Scientist: The target is a PadR family transcriptional regulator from Thermotogaceae: MRHCHGHGMGRGGHFLEALVLLLIAEEPAHGYEIAKKLSELGVGFEGVGPMGNLYRLLARLEAEGLVQSEWDVLGGGPARRMYRITEDGKQRLSFLADRLRFQKNLLEEFFKRYEQLFGQGRE

The starting binder is a nanobody, numbered sequentially along its chain: QLQLVESGGGLVQAGGSMRLSCAASRNIGSFIMGWHRQAPGKQRELVAKIWSEYGRYADSVKGRFTISRDNTKNTVYLQMNSLKVEDTAVYYCAASESRPAKIYWGQGTQVTVSS

Backbone model:
Amino acid sequence: MRHCHGHGMGRGGHFLEALVLLLIAEEPAHGYEIAKKLSELGVGFEGVGPMGNLYRLLARLEAEGLVQSEWDVLGGGPARRMYRITEDGKQRLSFLADRLRFQKNLLEEFFKRYEQLFGQGRE
Amino acid sequence: QLQLVESGGGLVQAGGSMRLSCAASRNIGSFIMGWHRQAPGKQRELVAKIWSEYGRYADSVKGRFTISRDNTKNTVYLQMNSLKVEDTAVYYCAASESRPAKIYWGQGTQVTVSS
Repeated sequence: MRHCHGHGMGRGGHFLEALVLLLIAEEPAHGYEIAKKLSELGVGFEGVGPMGNLYRLLARLEAEGLVQSEWDVLGGGPARRMYRITEDGKQRLSFLADRLRFQKNLLEEFFKRYEQLFGQGRE
Repeated sequence: QLQLVESGGGLVQAGGSMRLSCAASRNIGSFIMGWHRQAPGKQRELVAKIWSEYGRYADSVKGRFTISRDNTKNTVYLQMNSLKVEDTAVYYCAASESRPAKIYWGQGTQVTVSS
């Protein structure tokens, strides 16, 4: 199956974008905090360069006007970018959520039919 | 230049409440604003920060302290409830500027919590 990124409605590729937008919409956060929250959800940033992938995504989201950043120097360490969601970002998140709900419902129908055929009784 | 002046500190009994204010010399709407504290013999630590309407807190004060701002008065507040003896410190108002990356400090106000 082919996937589209950005404004496309491809499956897998939009899930990370939706999660990142959701986490930022809940509260403004630094990139490292977003990475930590993704890790706590079990989302893969395992392997070489996972922070690089997140920071490239954040840069793209900011370039598209979906998030906004400012430098935060209050922490006593190096300055870090803090991100907040924009109104356009909330609209993008809403579209992504609708697409994910459709995929969820389709998966539920798949397992309902699978269990009826094989009688496992699991979800 | 940005000048920050704290007020509202003093002596309070454990379990009590206190509100600190930080008056800024000009508009603070674009700043990330914060409160730090320094207890005797310890390093200064971030207690709370606010960006726009969003407040963030150190674990040690979550649920007890609330940071807020009134941009029309160029003022940041720290409401401190359920105060503990370990909250005793000099409290400093701070502002984060992006361009250039710079921090502005107030003079500090003493908060003393007695048992």

Every structure and outcome here reflects a model's prediction of the interface, not a laboratory measurement.

What does p.Ala101Pro in the binder's CDR3 do?

Colleague: Predicted affinity increases, and this design becomes the incumbent. Alanine only grazes target Val73; proline also brushes target Ala79, and binder Lys49 gains contact with target Leu74. Proline restricts the backbone, so it may steady the loop.

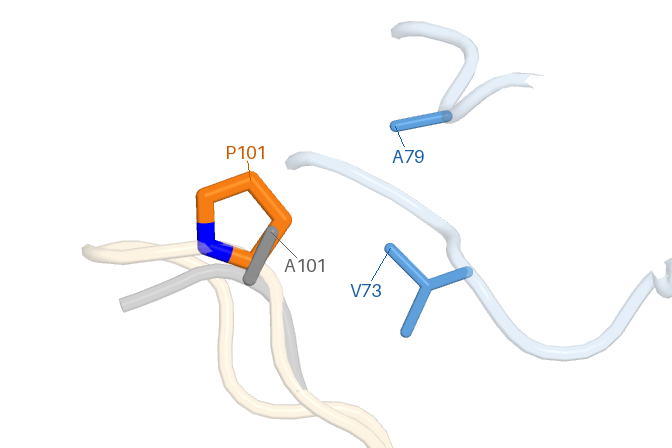
The change p.Ala101Pro, with the old side chain gray, the new one orange, and target Val73 and Ala79 blue. Here and below, any dashes link polar atoms that lie close in one sampled model; only those that persist from model to model count as bonds in the text.

Scientist: What about p.Tyr54Leu in CDR2 with p.Ser98Leu in CDR3?

Colleague: The pair is predicted to be severely damaging and is dropped. Tyr54 rests against target Pro28, while Ser98 hydrogen-bonds to target Glu70 and the Trp71 backbone. With the leucines, the model cannot place the binder reliably. Leucine offers neither an aromatic ring nor a hydroxyl, but either change could be responsible.

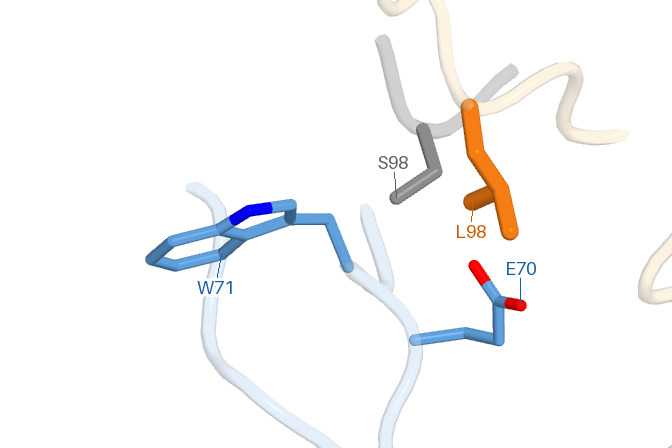
The change p.Ser98Leu, with target Glu70 and Trp71.

Scientist: And p.Arg99Lys in CDR3?

Colleague: Predicted affinity is about the same, so the incumbent stays. Arginine forms a salt bridge with target Glu70, whereas lysine finds no lasting partner, suggesting that the bridge adds little.

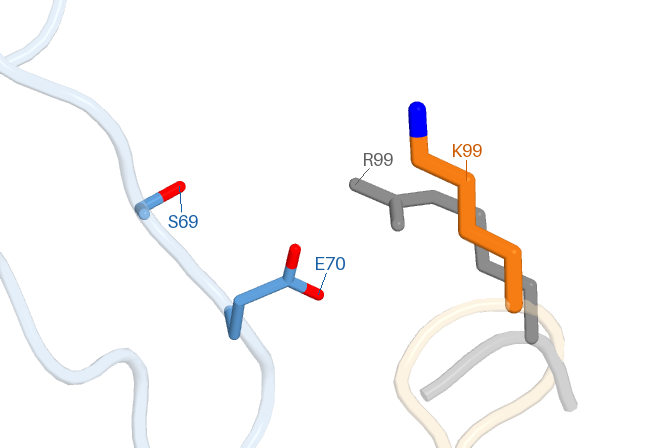
The change p.Arg99Lys, with target Ser69 and Glu70.

Scientist: How does p.Phe31Ser in CDR1 fare?

Colleague: By the model, this design is more likely to bind, and it takes over. Neither residue keeps contact with the target. Neighboring Ile32 trades target Leu74 for Glu70, and binder Lys49 stops packing against target Leu74 and Met82. These shifts don't clearly explain the gain.

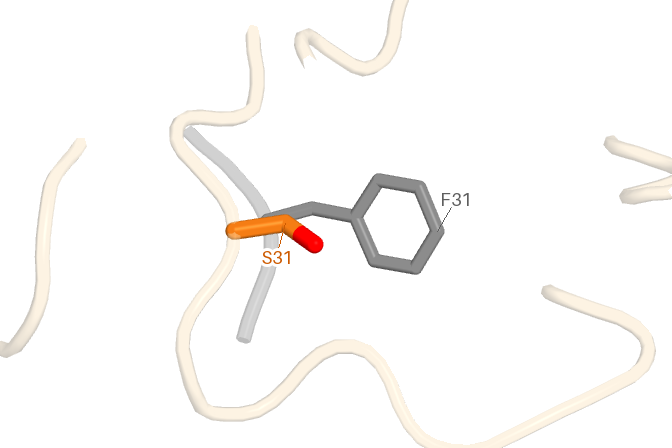
The change p.Phe31Ser, with no target residue near enough to draw.

Scientist: What about p.Ser30Gly next door?

Colleague: It is predicted to be tolerated, without benefit, so Ser30 stays. Both residues merely skim target Glu70, and the hydroxyl seems dispensable.

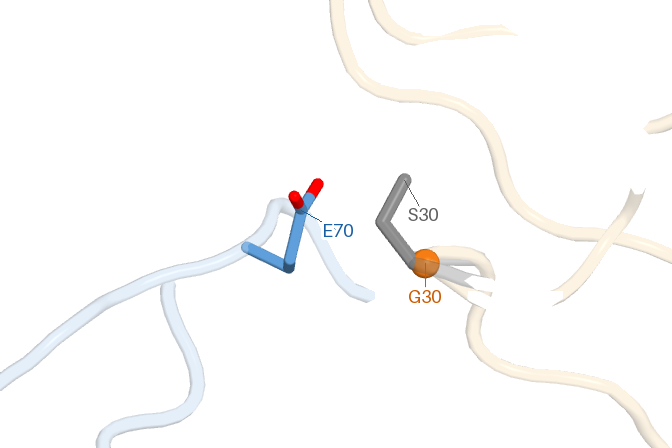
The change p.Ser30Gly, with target Glu70.

Scientist: What happens with p.Gly34Ile in CDR1 and p.Ala95Trp in CDR3?

Colleague: Predicted affinity decreases sharply, and neither is kept. Both small residues lightly touch target Leu74, and with their replacements no convincing binding pose emerges. Added bulk may crowd that leucine or disturb the nanobody's fold, though the two changes aren't separated.

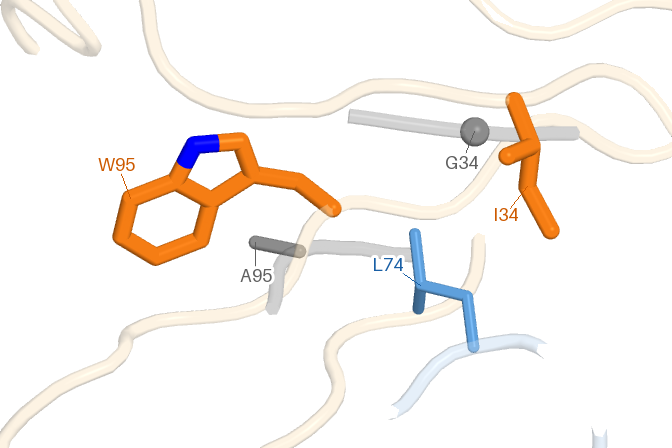
The changes p.Gly34Ile and p.Ala95Trp, with target Leu74.

Scientist: And p.Lys49Ile in CDR2 with p.Ala94Leu in CDR3?

Colleague: That design is far less likely to bind, by the model, so the incumbent stands. Lys49 pairs with the negative charge of target Asp72, and Ala94 just reaches target Leu74. Both replacements press against Leu74, but the salt bridge disappears and binder His36 loses its packing there. Binder Arg56 and Ser96 also lose hydrogen bonds to the target backbone. Extra hydrophobic contact apparently cannot make up for all this, though neither change alone can be blamed.

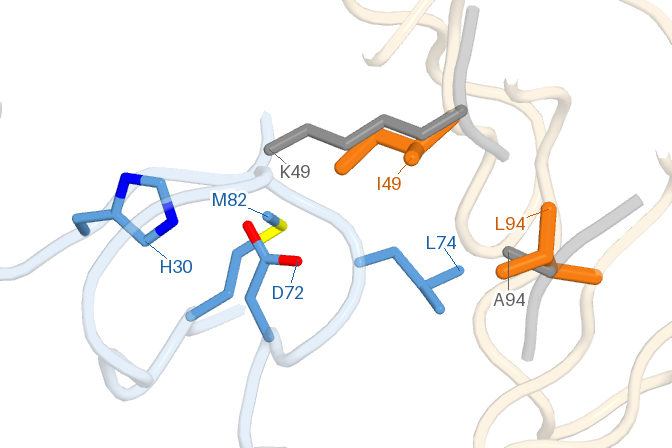
The changes p.Lys49Ile and p.Ala94Leu, with target His30, Asp72, Leu74 and Met82.

Scientist: What does p.Glu53Asp in CDR2 do?

Colleague: It leaves predicted affinity essentially unchanged and isn't adopted. The side chain shortens while keeping its charge, and neither version engages the target steadily.

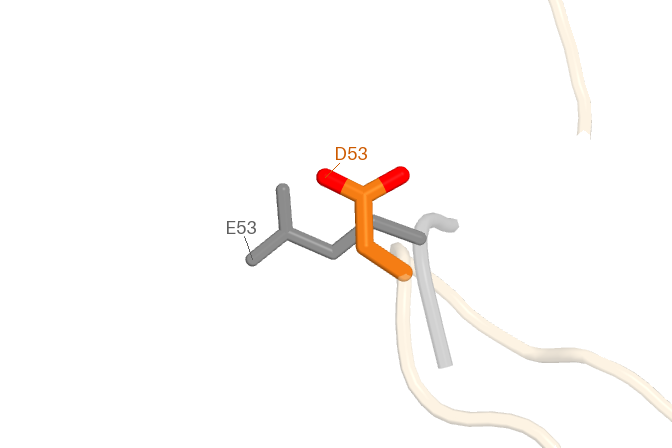
The change p.Glu53Asp, with no target residue within drawing range.

Scientist: How about p.Arg99Lys now that Ser31 is present?

Colleague: The prediction is neutral, and arginine remains. In this background, neither positively charged residue holds a contact with the target.

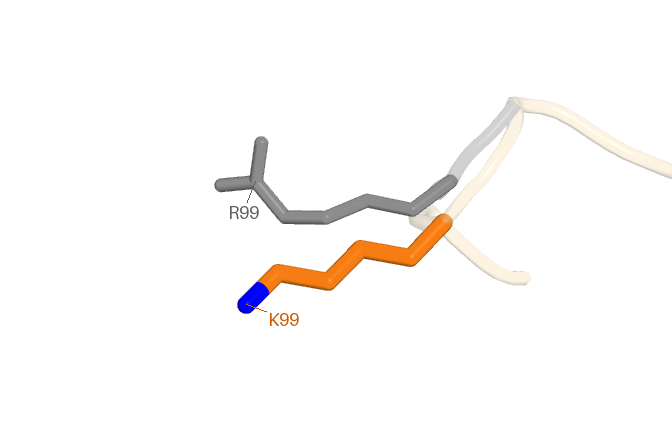
The change p.Arg99Lys, with no target residue close enough to show.

Scientist: Suppose p.Glu53Asp comes with p.Ile103Pro in CDR3?

Colleague: Together they are predicted to be advantageous, and both carry forward. Ile103 lies against target Val73 and Leu74, while proline keeps only Val73. Binder Ser52 gains a hydrogen bond to target Arg84, and binder Ser98 loses one to the target's Trp71 backbone. Since Asp53 alone makes no difference, proline probably matters, perhaps by shaping the loop, although it may need Asp53 alongside it.

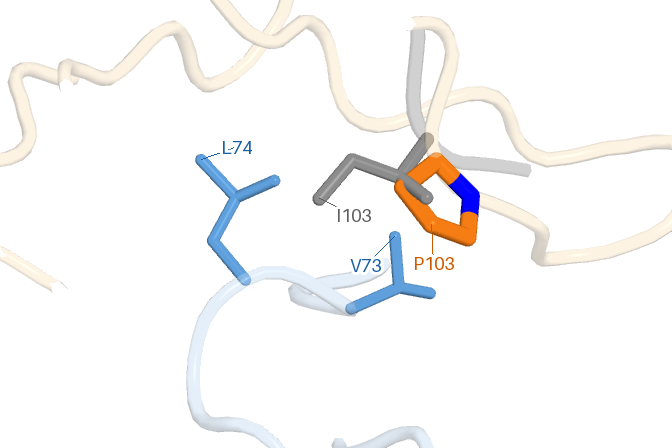
The change p.Ile103Pro, with target Val73 and Leu74.

Scientist: What about p.Gly55Thr in CDR2 with p.Pro100Ser in CDR3?

Colleague: Predicted affinity increases, making this the incumbent. Position 55 has no stable target contact either way, while Ser100, unlike proline, brushes target Glu70 and Trp71. Binder Arg99 gains a backbone hydrogen bond to target Glu70, and binder Lys49 regains target Leu74. Binder Ser96 gives up its bonds to the target backbone and its Leu74 contact, settling against Val73. CDR3 seems to reseat, but neither change can take sole credit.

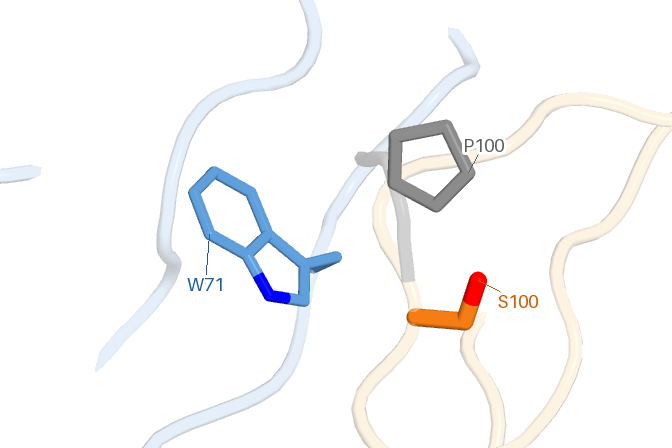
The change p.Pro100Ser, with target Trp71 and the old binder laid onto the new pose.

Scientist: How does p.Arg99Lys behave in this loop?

Colleague: The design is about as likely to bind, by the model, so Arg99 stays. Both residues form a salt bridge with target Glu62 and a backbone hydrogen bond to target Glu70. Lysine avoids arginine's close approach to the like-charged target Arg81 and adds a bond to the target's Ser69 backbone, but binder Lys49 loses packing against target Asp72. These effects may be small or may cancel.

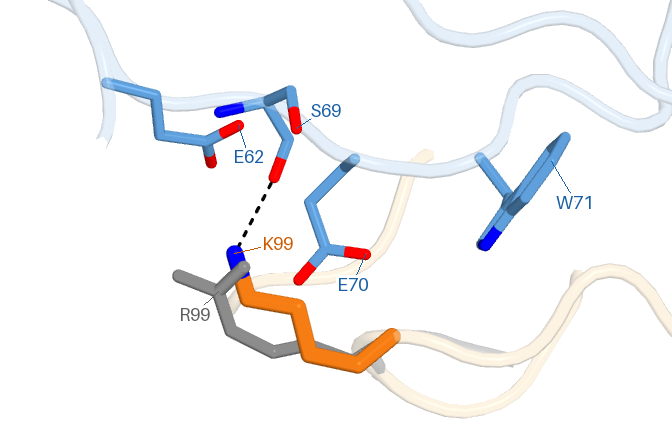
The change p.Arg99Lys, with target Glu62, Ser69, Glu70 and Trp71.

Scientist: And p.Ser30Gly on this incumbent?

Colleague: Predicted affinity holds level, and serine is retained. Either residue only grazes target Glu70, and a new hydrogen bond from binder Ser98 to that glutamate brings no evident gain.

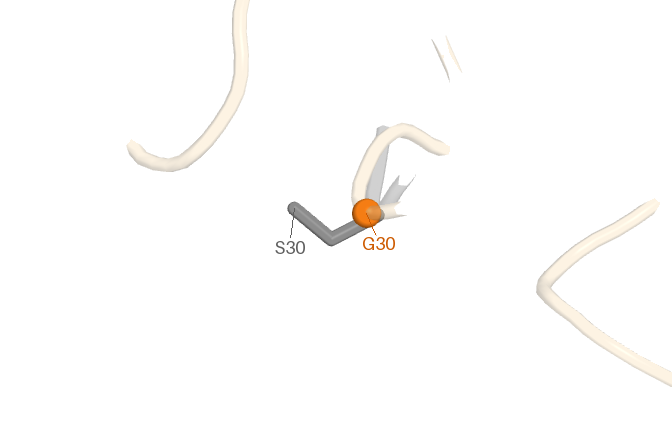
The change p.Ser30Gly, with no target residue near enough to draw.

Scientist: What comes of p.Ser30Tyr together with p.Arg56Asn in CDR2?

Colleague: Predicted affinity decreases, so both are discarded. Tyr30 loses serine's faint contact with target Glu70. Arg56 hydrogen-bonds to the target's Pro28 backbone and forms a salt bridge with Glu33, whereas the shorter asparagine does neither. Binder Tyr54 also loses its hydrogen bond and packing with target Glu27, while gaining contact with Arg84. Either change could carry the cost.

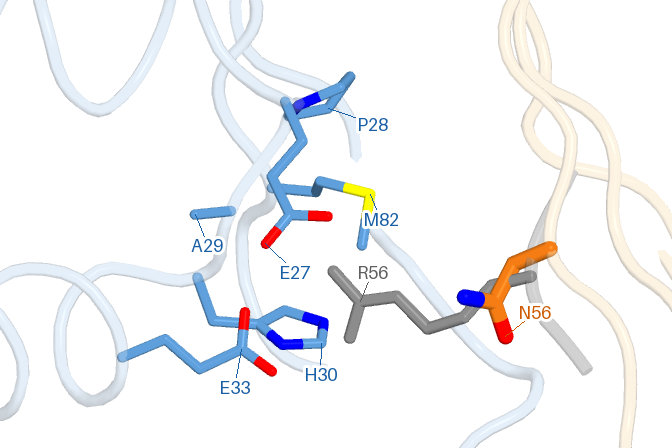
The change p.Arg56Asn, with target residues including Glu27, Pro28 and Glu33.

Scientist: What about p.Arg56Tyr alone?

Colleague: It is predicted to be tolerated, though it doesn't displace the incumbent. Tyrosine also forfeits both arginine contacts, while binder Trp51 picks up target Gln68. Losing those contacts therefore seems insufficient to explain the previous design, where Tyr30 or the disturbance of binder Tyr54 may matter more.

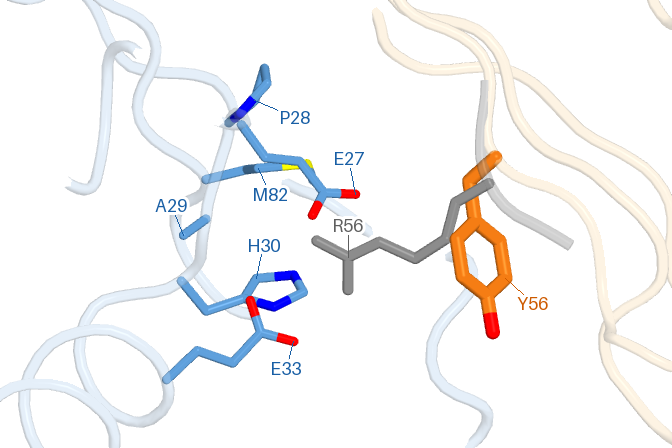
The change p.Arg56Tyr, with target residues including Pro28, Glu33 and Met82.

Scientist: How does p.Ile32Met in CDR1 do?

Colleague: The model predicts it to be highly damaging, and Ile32 stays. Isoleucine fits against target Glu70, Asp72 and Met82; methionine swaps Glu70 for Leu74. CDR3 gains hydrogen bonds, while binder Arg56 loses its polar contacts and Lys49 its packing on target Asp72. The previous design tolerates those same losses, so the compact, branched shape of isoleucine may itself be what counts.

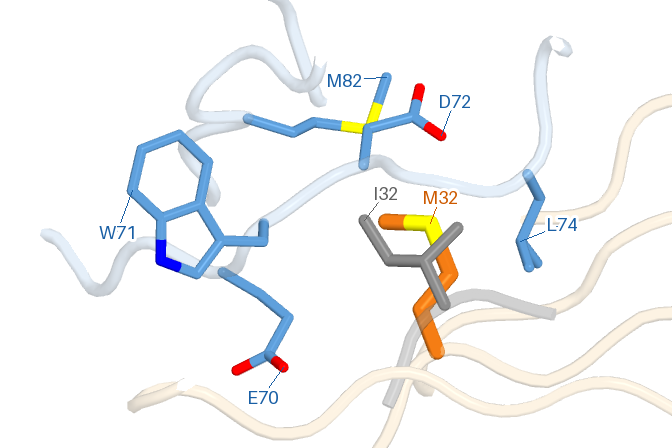
The change p.Ile32Met, with target residues including Glu70, Asp72, Leu74 and Met82.

Scientist: And p.Tyr54Trp with p.Arg99Gly?

Colleague: Predicted affinity barely moves, and the incumbent stands. Tryptophan preserves tyrosine's hydrogen bond to target Glu27 and its packing against Glu27, Pro28 and Met82. Glycine keeps the backbone bond to target Glu70, which needs no side chain, while shedding both the attraction to Glu62 and the likely repulsion from Arg81.

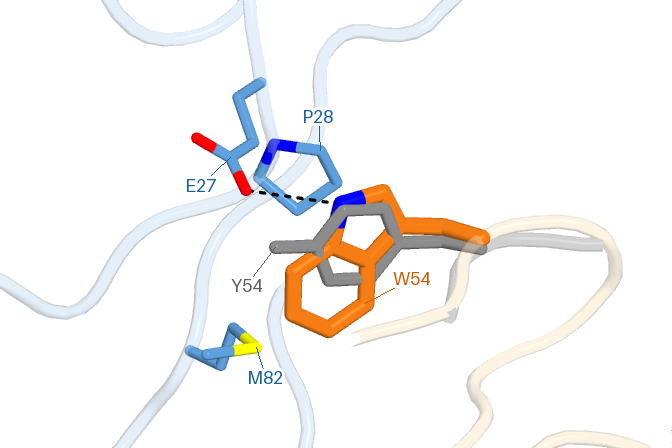
The change p.Tyr54Trp, with target Glu27, Pro28 and Met82.

Scientist: Which design is best overall?

Colleague: The one carrying p.Phe31Ser, p.Glu53Asp, p.Gly55Thr, p.Pro100Ser, p.Ala101Pro and p.Ile103Pro. By the model, it is far more likely to bind than the starting nanobody, with moderate confidence in its interface.

Its sequence is: QLQLVESGGGLVQAGGSMRLSCAASRNIGSSIMGWHRQAPGKQRELVAKIWSDYTRYADSVKGRFTISRDNTKNTVYLQMNSLKVEDTAVYYCAASESRSPKPYWGQGTQVTVSS

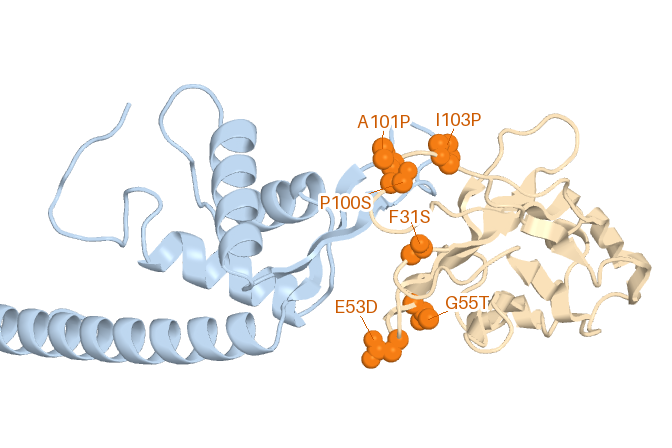
The whole final complex, with the target pale blue, the binder pale orange, and side chains that differ from the start as orange spheres.

Scientist: What does this target want from a binder?

Colleague: The predictions favor covering the target's strands around Glu70 and Met82, plus the loops at Pro28 and Leu74, with snug packing and complementary charges. On the binder, that means branched Ile32, a broad aromatic surface at Trp51, and probably a hydrogen-bonding aromatic at 54. Framework His36 holds target Leu74, although neither it nor Trp51 is varied. Binder Lys49 and Asp53 pair with target Asp72 and Arg84, respectively. In CDR3, the predictions favor prolines at 101 and 103, against target Trp71 and Val73, while position 99 seems to need no particular side chain.

They argue against methionine at 32 and against four paired changes: leucines at 54 and 98, bulky residues at 34 and 95, isoleucine at 49 with leucine at 94, and, less strongly, tyrosine at 30 with asparagine at 56.